Side-chain replacements in a minibinder against an Imperialibacter A/B barrel protein

The target was a stress-response A/B barrel domain-containing protein from Imperialibacter.

Target sequence: MDSQRRSFLKKGTGLLGLLGLGTYSFAKTKTMKDSSVNFYHVVYFWLKDPSEANKKTFLSHVKEYTGSIDVIKERFIGTPADTNRPVIDNTYTFSIVLAFDSKKDQDAYQEHPVHLAFVEKAQHMWSKVQVYDSVKV

Starting binder sequence: NLEEFLEKKMKENAPFFYKMLTENGGMSEKKAKKIIKKMLKKMRKKKFSSSLELFKAMVKYLKKAAKENGKEFDLG

Folding the sequences together gives this model.
């Protein structure tokens, strides 16, 4: 009889007391981590013919050229997420985010021989490109 | 042969460059056609060892021509 009451009090007191106060306070004060880079070059491509074969070929070209340019500090390559709200444009084929330390480095990327070779090789594959360049606040 | 290949690449690139001068660069259609025609005539007089060398020369020409007309040539 006494052992059941002691076991119940030990479990209830120790577990709930520690988790309720500490985890609640920590979860509510989470600090956001700012990006360490200063410049995002965000690009959306619309392919003329977005077949699986052409998407694979285009993706291989993008991975190749972006992997060969040293001023690119971060890279994200994506496809449209499964989201449909009215403010969402999910009609593009690929999204590409390239991060640079500065506008100067993005300007060097624009003139880079590897970037020019990509445009020459792959430009026939896309019908539209949309670019948003932004700087860190 | 190389000359035939380079001529094919010039013809393939012309619509892309036209779009870049007009839609992206704000140049009139008439002026863009004139600039591309002059560029192609000049490129045909030069010797190139590769399609990439030709492409770089065309881009350099179009950037200069756009700036001379108060416009931009932008590859994206």
């Amino acid at each position: 009889m006494d052992s059941q009451r002691r076991s119940f009090l030990k479990k209830g007191t120790g577990l709930l007391g520690l988790l309720g106060l500490g985890t609640y306070s920590f979860a509510k004060t989470k600090t956001m981590k700012d990006s360490s880079v200063n410049f995002y070059h965000v690009v959306y491509f619309w392919l003329k013919d977005p077949s699986e074969a052409n998407k694979k070929t285009f993706l291989s070209h993008v991975k190749e050229y972006t992997g060969s340019i040293d001023v690119i500090k971060e890279r994200f390559i994506g496809t449209p997420a499964d989201t449909n709200r009215p403010v969402i444009d999910n009609t593009y084929t690929f999204s590409i985010v390239l991060a640079f330390d500065s506008k100067k480095d993005q300007d060097a990327y624009q003139e880079h021989p590897v970037h020019l070779a990509f445009v020459e090789k792959a430009q026939h594959m896309w019908s539209k490109v949309q670019v948003y360049d932004s700087v860190k606040v | 042969n190389l000359e035939e290949f380079l001529e094919k690449k010039m013809k393939e690139n012309a619509p892309f460059f036209y779009k870049m001068l007009t839609e992206n660069g704000g140049m009139s259609e008439k002026k863009a056609k004139k600039i591309i025609k002059k560029m192609l005539k000049k490129m045909r007089k030069k010797k190139f060892s590769s399609s990439l060398e030709l492409f770089k020369a065309m881009v350099k020409y179009l950037k200069k021509a756009a700036k001379e007309n108060g416009k931009e040539f932008d590859l994206g």

All structures and binding effects described here were predicted by computation, and none was measured.

The first variant combined F16L and L52Y, and it was expected to be a weaker binder than the starting design. The binder's Phe16, in helix 1, had rested against the target's Val119 and Gln123, while its Leu52, in helix 3, had met the target's Ala117. The variant could not be placed reliably on the target, so its contacts offered no explanation. The starting design remained the parent, the best design so far and the base for further changes.

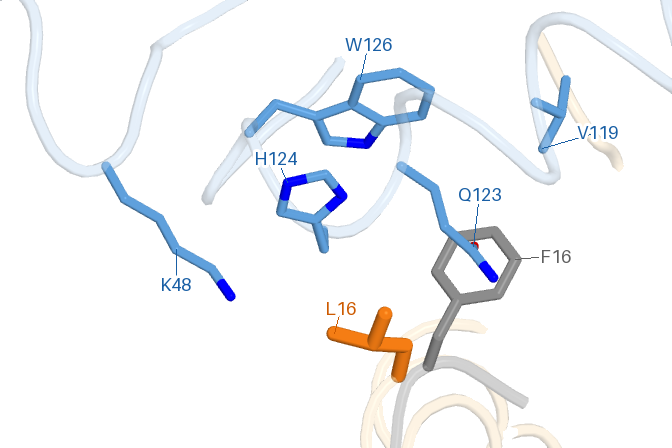
F16L, with the old side chain in gray, the new one in orange, and target residues including Val119, Gln123 and Trp126 in blue. The close-ups each come from a single predicted structure, whose polar contacts are dashed; a bond that most other predictions lack is treated as absent in the text.

S51A together with G76P was predicted to be very helpful. In helix 3, Ala51 gave up the serine's hydrogen bond to the target's Glu120. At the binder's C-terminus, Gly76 had only grazed the target, but Pro76 nestled against Phe45, Trp126 and Val129 and made backbone hydrogen bonds to Tyr109 and His115. A rigid, nonpolar ring plausibly suited that hydrophobic pocket, although neither replacement was tested alone. The binder also gained hydrogen bonds from Asn24 to the target's Val129 backbone and from the Leu75 backbone to the target's Gln110, while its Lys63 lost a salt bridge to Glu111. This variant became the parent.

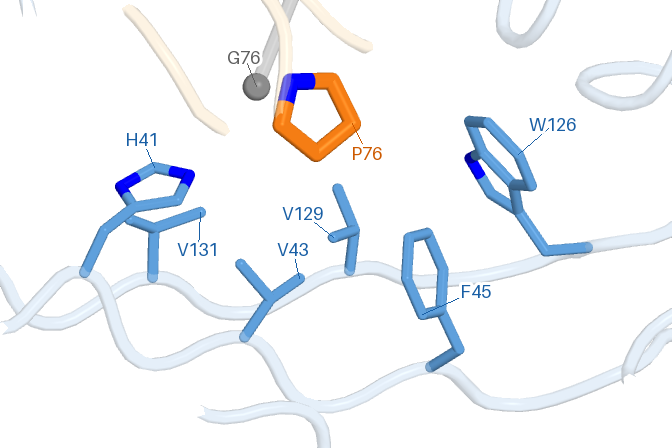
G76P among the target's His41, Val43, Phe45, Trp126, Val129 and Val131.

N24V, in helix 1, was predicted to be harmful. The binder's Asn24 had hydrogen bonded to the backbone of Val129, on a target strand. A valine side chain cannot make that bond, and Val24 found no lasting contact in its place, which probably explained the cost. Asparagine was kept.

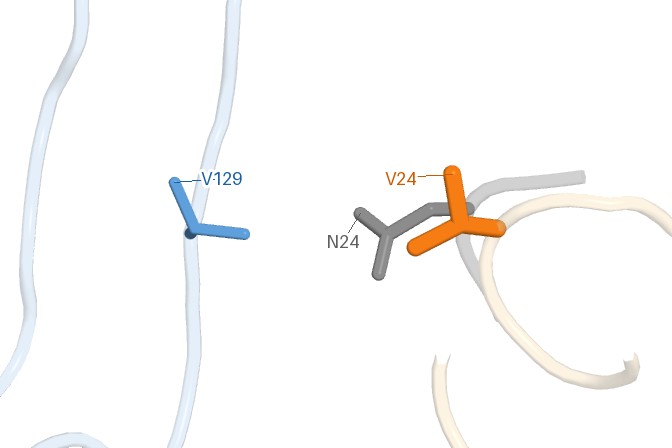
N24V beside the target's Val129.

With K56I and D74E, the design was expected to be a stronger binder. Ile56 in helix 3 lay against the target's Leu116, as the lysine had in the parent, and a fully nonpolar side chain may have been the better match. In the binder's tail, Glu74 kept the aspartate's contact with the target's Gln110 but came near the like charges of Asp107 and Asp133. That proximity and the loss of the binder's Asn24 hydrogen bond both looked unfavorable, so the contacts did not readily explain the gain. Both replacements were carried forward.

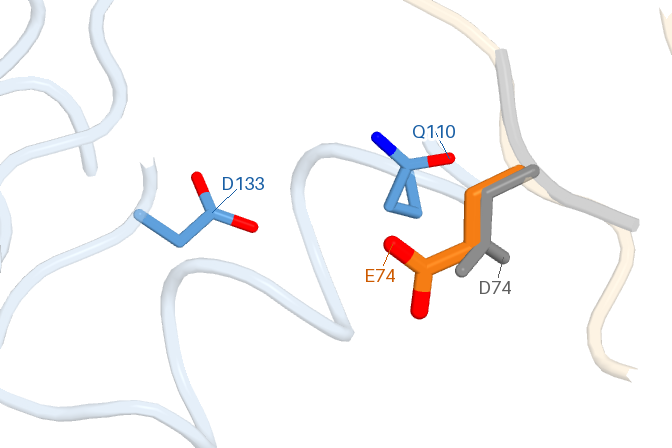
D74E with the target's Gln110 and Asp133.

Pairing K19R with L75E gave what was expected to be a much weaker binder. Lys19 in helix 1 had hydrogen bonded to the backbone of the target's Ser127, whereas Arg19 only brushed that area. Glu75 kept the tail's backbone bond to the target's Gln110 and lay against His115, Leu116 and Val119, putting a charge on a largely nonpolar surface. The binder's Glu74 also lost its contact with Gln110. Either replacement could have been responsible, and both were dropped.

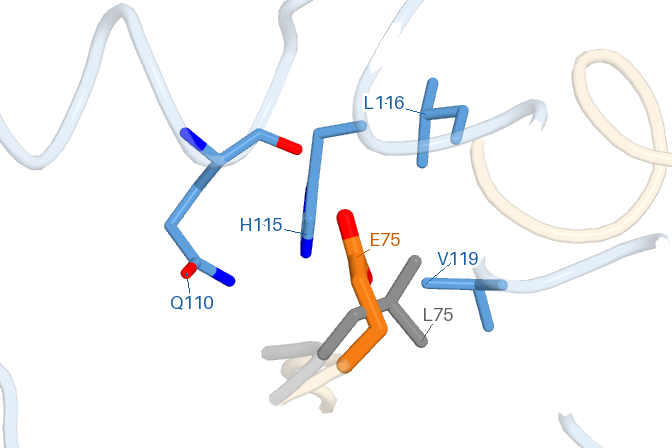
L75E near the target's Gln110, His115, Leu116 and Val119.

E72D was predicted to be harmless, with no clear benefit. Neither acid at this binder loop position held a lasting contact with the target, so shortening the side chain while preserving its charge presumably changed little. The parent kept Glu72.

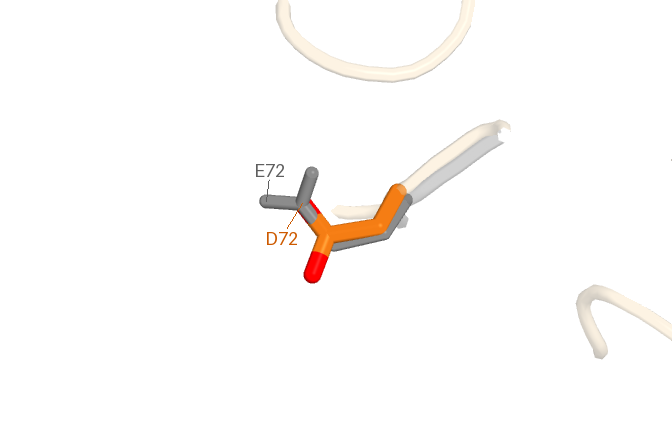
E72D, with no target residue close enough to be drawn.

The combination of N13S and F55M was predicted to be very harmful. Asn13 in helix 1 had hydrogen bonded to the target's Gln123, which the shorter serine hardly reached. Phe55 in helix 3 had covered the target's Val119 and Glu120, but Met55 met only Glu120. A flexible methionine may have been a poor substitute for the broad ring, though the pairing left its share uncertain. New contacts from the binder's Ala51 to Glu120 and Leu52 to Leu116 did not compensate, and the parent stood.

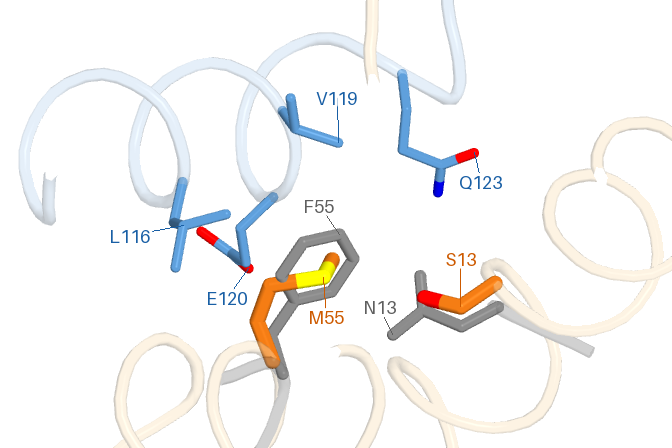
F55M and N13S with the target's Leu116, Val119, Glu120 and Gln123.

K63R plus L75A was predicted to be harmless, leaving the design about level with the parent. In helix 3, Arg63 formed a salt bridge with the target's Glu111, where the parent's lysine had only skimmed Gln110, and nearby Ile56 picked up the target's Pro113. Ala75 lost the leucine's contact with the target's Val119 but preserved the backbone bond to Gln110. Gains and losses may have cancelled, or each may have been small. Neither replacement was adopted.

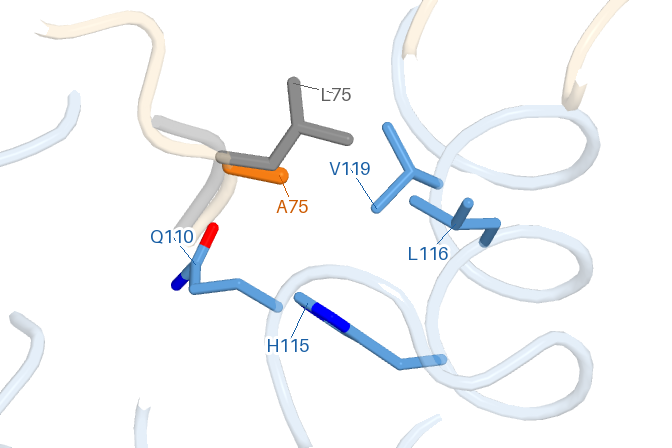
L75A facing the target's Gln110, His115, Leu116 and Val119.

A variant carrying K9Y and P76Q was expected to be a far weaker binder. Tyr9 in helix 1 still reached the target's Glu120, but with a neutral hydrogen bond instead of a salt bridge. Gln76 retained the backbone bonds and the contacts with the target's Phe45 and Val129, yet no longer met Trp126. The binder's Phe16 also lost Trp126, and its Glu74 lost Gln110. A flexible, polar side chain may have fitted the pocket poorly, and the lost charge pairing could also have mattered. The variant was set aside.

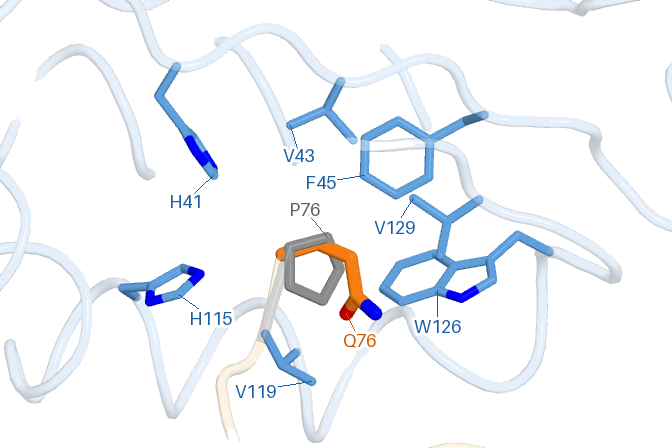
P76Q surrounded by target residues including Phe45, Trp126 and Val129.

On its own, P15K was predicted to be helpful. Neither proline nor lysine at this helix 1 position made sustained contact with the target, so the effect was probably indirect. Proline lacks the backbone NH that a helix uses for hydrogen bonding, and removing it may have changed how the helix sat. The binder's Asn24 regained its bond to the target's Val129 backbone, while its Asn13 lost the bond to Gln123. This became the new parent.

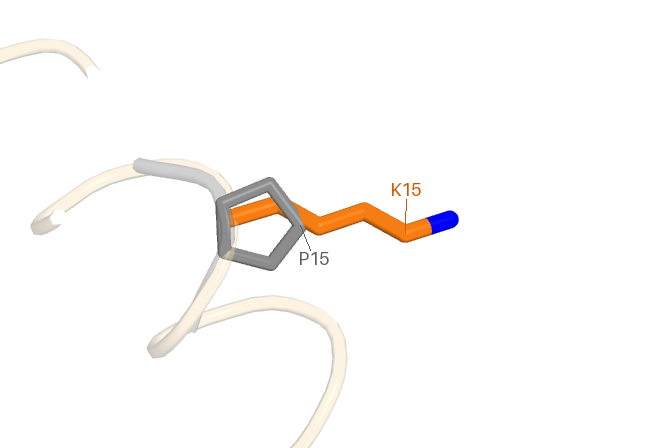
P15K, which had no target residue near enough to show.

F16D with L52F was predicted to be highly harmful. In the parent, the binder's Phe16 spanned the target's Val119, Gln123 and Trp126. Asp16 kept only Gln123, and a small charged group was presumably ill suited to the nonpolar neighbors. Phe52 extended the leucine's contact with the target's Ala117 to Leu116 and Glu120, but the wider footprint did not rescue the pair. The binder's Asn24 bond disappeared as its Asn13 bond returned. Neither change was kept.

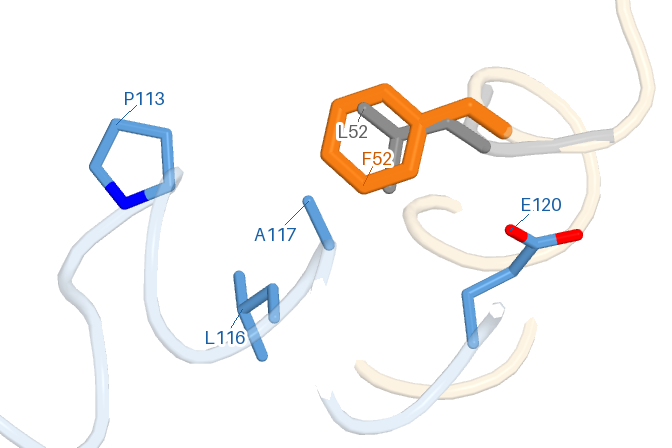
L52F alongside the target's Pro113, Leu116, Ala117 and Glu120.

F16M and I56L together were expected to make a much weaker binder. Although methionine is hydrophobic, Met16 also lost the target's Val119 and Trp126 and held only Gln123. Leu56 met the target's Leu116 just as isoleucine had, and the binder again traded its Asn24 bond for the Asn13 bond. The clearer loss of contact was at position 16, hinting that the ring's shape mattered, though a cost from Leu56 could not be excluded. The parent was unchanged.

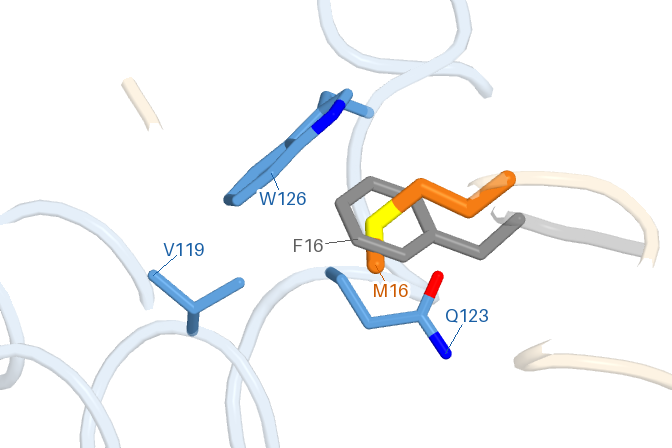
F16M opposite the target's Val119, Gln123 and Trp126.

The single replacement F16T was predicted to be harmful. Thr16 touched the target's Gln123 but fell short of Val119 and Trp126, and the same exchange of binder asparagine bonds followed. The binder's Phe55 gained a contact with the target's Leu116, which was not enough. With no second replacement involved, this was direct support for keeping Phe16, probably because its ring bridged the nonpolar patch.

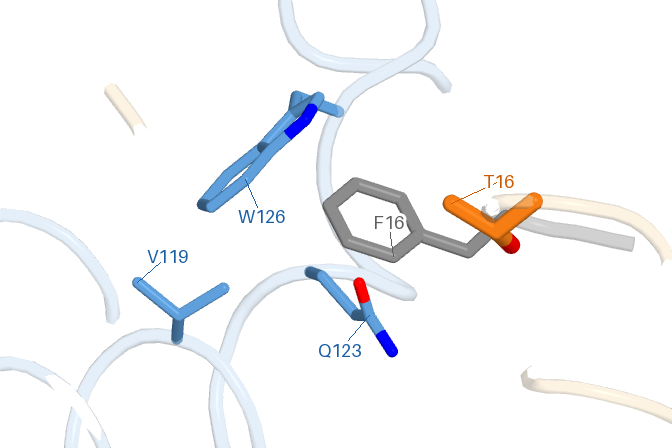
F16T with the target's Val119, Gln123 and Trp126.

Changing helix 3 with F55Y and I56V was predicted to be very harmful. Tyr55 kept the contacts with the target's Val119 and Glu120 and added a hydrogen bond to Gln123, as did the binder's Asn13. The smaller Val56 still touched the target's Leu116. The contacts looked richer and so did not account for the outcome. The pair was discarded.

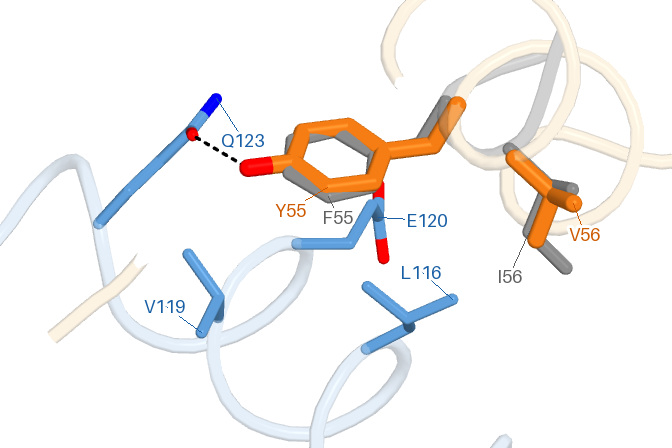
F55Y and I56V against the target's Leu116, Val119, Glu120 and Gln123.

A weaker binder was expected from L52Q and E74F. Gln52 still met the target's Ala117, but brought a polar amide to a methyl side chain, and the binder's Ile56 lost Leu116. Phe74 removed the acid near the target's Asp107 and Asp133 and lay against Gln110 and Val131, although the binder's Glu72 then approached Asp107. The loss may have come from poorer nonpolar contact along helix 3, but the two effects could not be separated. The parent was retained.

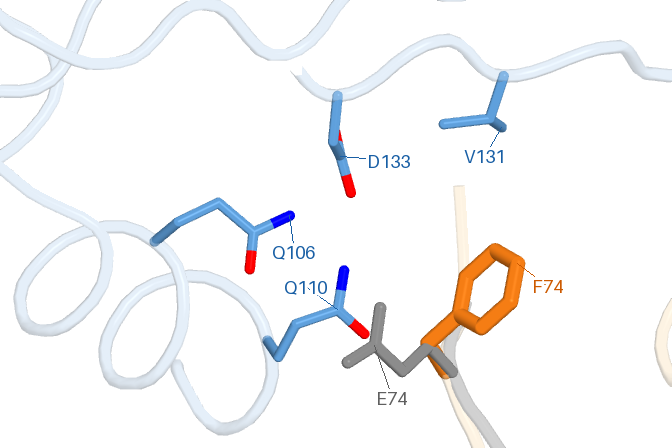
E74F near the target's Gln106, Gln110, Val131 and Asp133.

F55Y alone was predicted to be harmful. Tyr55 again added a hydrogen bond to the target's Gln123 and the binder's Asn13 bond returned, but its Ile56 lost contact with the target's Leu116. The hydroxyl may have cost more to strip of water and accommodate than its bond repaid. The drop was smaller than with I56V included, suggesting that valine had added a penalty in that pair. Phe55 stayed.

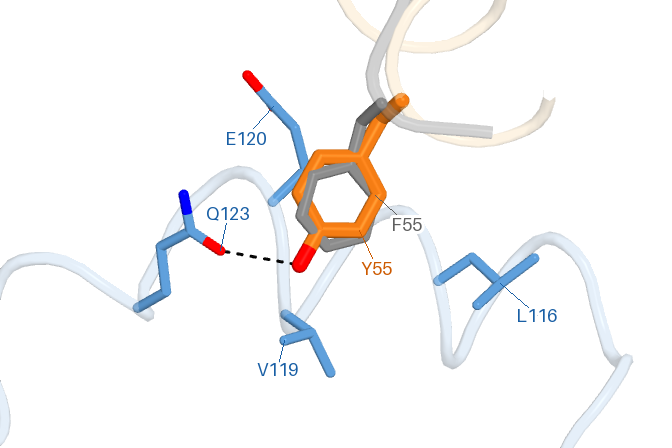
F55Y beside the target's Leu116, Val119, Glu120 and Gln123.

The variant with K63I and L75Y was expected to be a far weaker binder. The parent's Lys63 had by now recovered its salt bridge with the target's Glu111, and Ile63 could only rest against that acid. Tyr75 added a hydrogen bond to the target's Gln110 backbone and met His115 and Leu116, but left Val119. The binder's Glu74 lost Gln110 and its Pro76 lost the backbone bond to Tyr109, suggesting that the bulky ring had disturbed the tail. Either change might have contributed, and both were dropped.

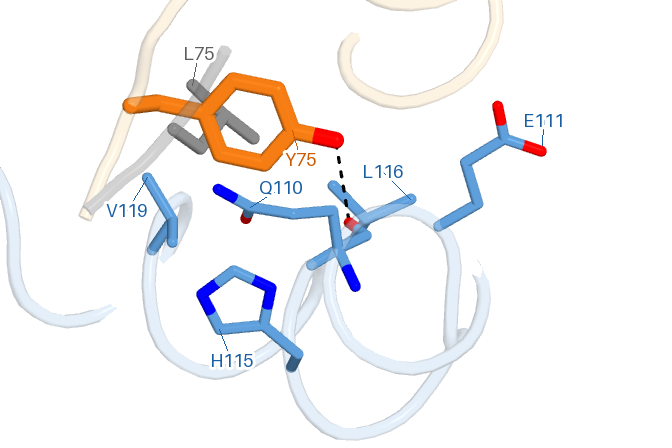
L75Y among the target's Gln110, Glu111, His115, Leu116 and Val119.

L52Y combined with E74Q was predicted to be harmful. Tyr52 reached the target's Leu116 as well as Ala117, and Gln74 kept the contact with the target's Gln110 without placing a negative charge near Asp107 and Asp133. Both looked reasonable, so the contacts left the result unexplained. Tyr52 had also appeared in the first variant, but neither pairing isolated it. The parent kept Leu52 and Glu74.

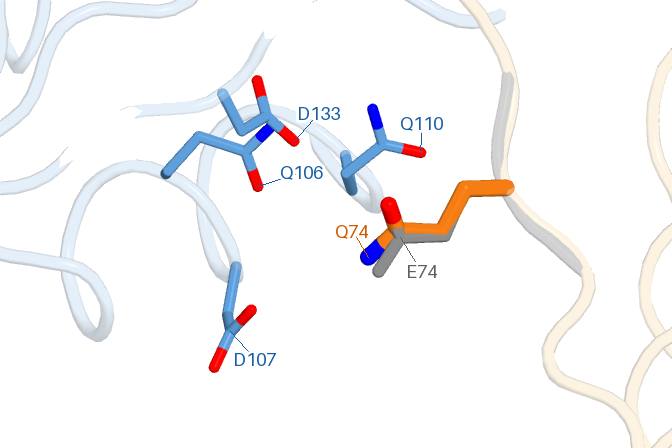
E74Q with the target's Gln106, Asp107, Gln110 and Asp133.

Enlarging the tail with L75F and P76L was predicted to be severely harmful. Phe75 added the target's Leu116 to the Val119 contact. Leu76 kept the proline's pocket partners, reached the target's Val43, and added backbone bonds to His41 and Gln110, while the binder's Asn24 lost its bond. The extra contacts did not explain the decline, though crowding or the loss of proline's rigidity might have. Neither replacement was carried forward.

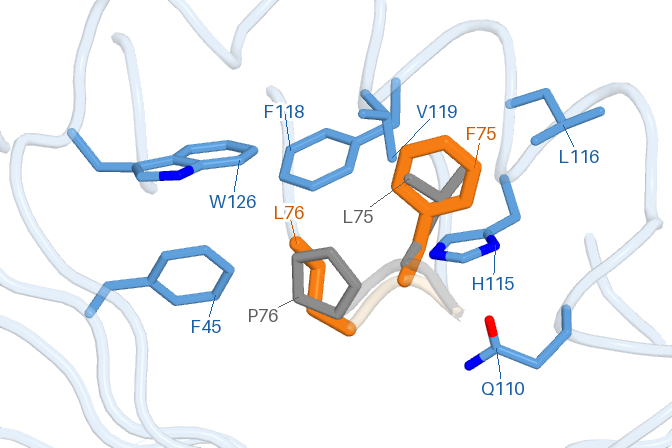
P76L and L75F with target residues including Phe45, His115, Leu116, Val119 and Trp126.

The best design overall was the parent established by P15K, which also carried S51A, K56I, D74E and G76P. It was expected to be a much stronger binder than the starting design, and its interface was predicted with confidence.

Final binder sequence: NLEEFLEKKMKENAKFFYKMLTENGGMSEKKAKKIIKKMLKKMRKKKFSSALELFIAMVKYLKKAAKENGKEFELP

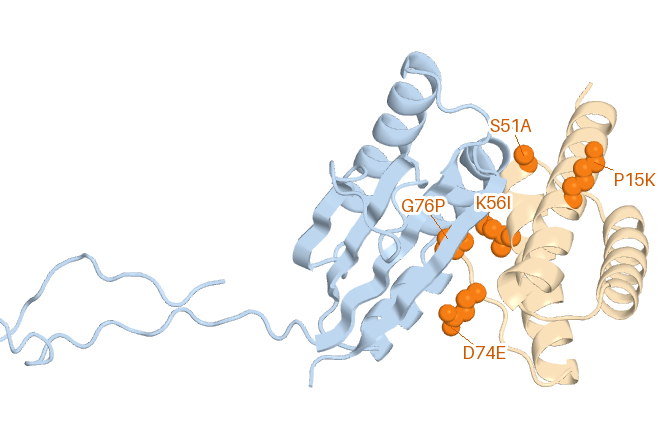
The whole final complex, with the target in pale blue, the binder in pale orange, and side chains that differ from the start as orange spheres.

The predictions favored a binder that covered the target's nonpolar surface with well-fitted side chains. Phenylalanine was preferred at binder position 16, across the target's Val119, Gln123 and Trp126, and at 55, over Val119 and Glu120. Each was supported by a single replacement. Paired changes pointed less firmly to Leu52 against the target's Ala117, Ile56 against Leu116, and a terminal Pro76 in the pocket of Phe45, Trp126 and Val129. Binder position 75 made its backbone bond to the target's Gln110 with every side chain tried there, but only leucine and alanine appeared in variants that held up.

Around that core, the predictions favored Asn24 for the target's Val129 backbone, and lysine over proline at binder position 15. The best design also kept Lys19 for the target's Ser127 backbone, and Lys9 and Lys63 for its Glu120 and Glu111, though none was tested alone. The predictions argued against giving up the ring at binder position 16, adding a hydroxyl at 55, and, more tentatively, putting bulky or charged side chains at 75 or replacing Pro76. Neither extra contacts nor removal of the like charge at binder position 74 was enough to ensure stronger predicted binding.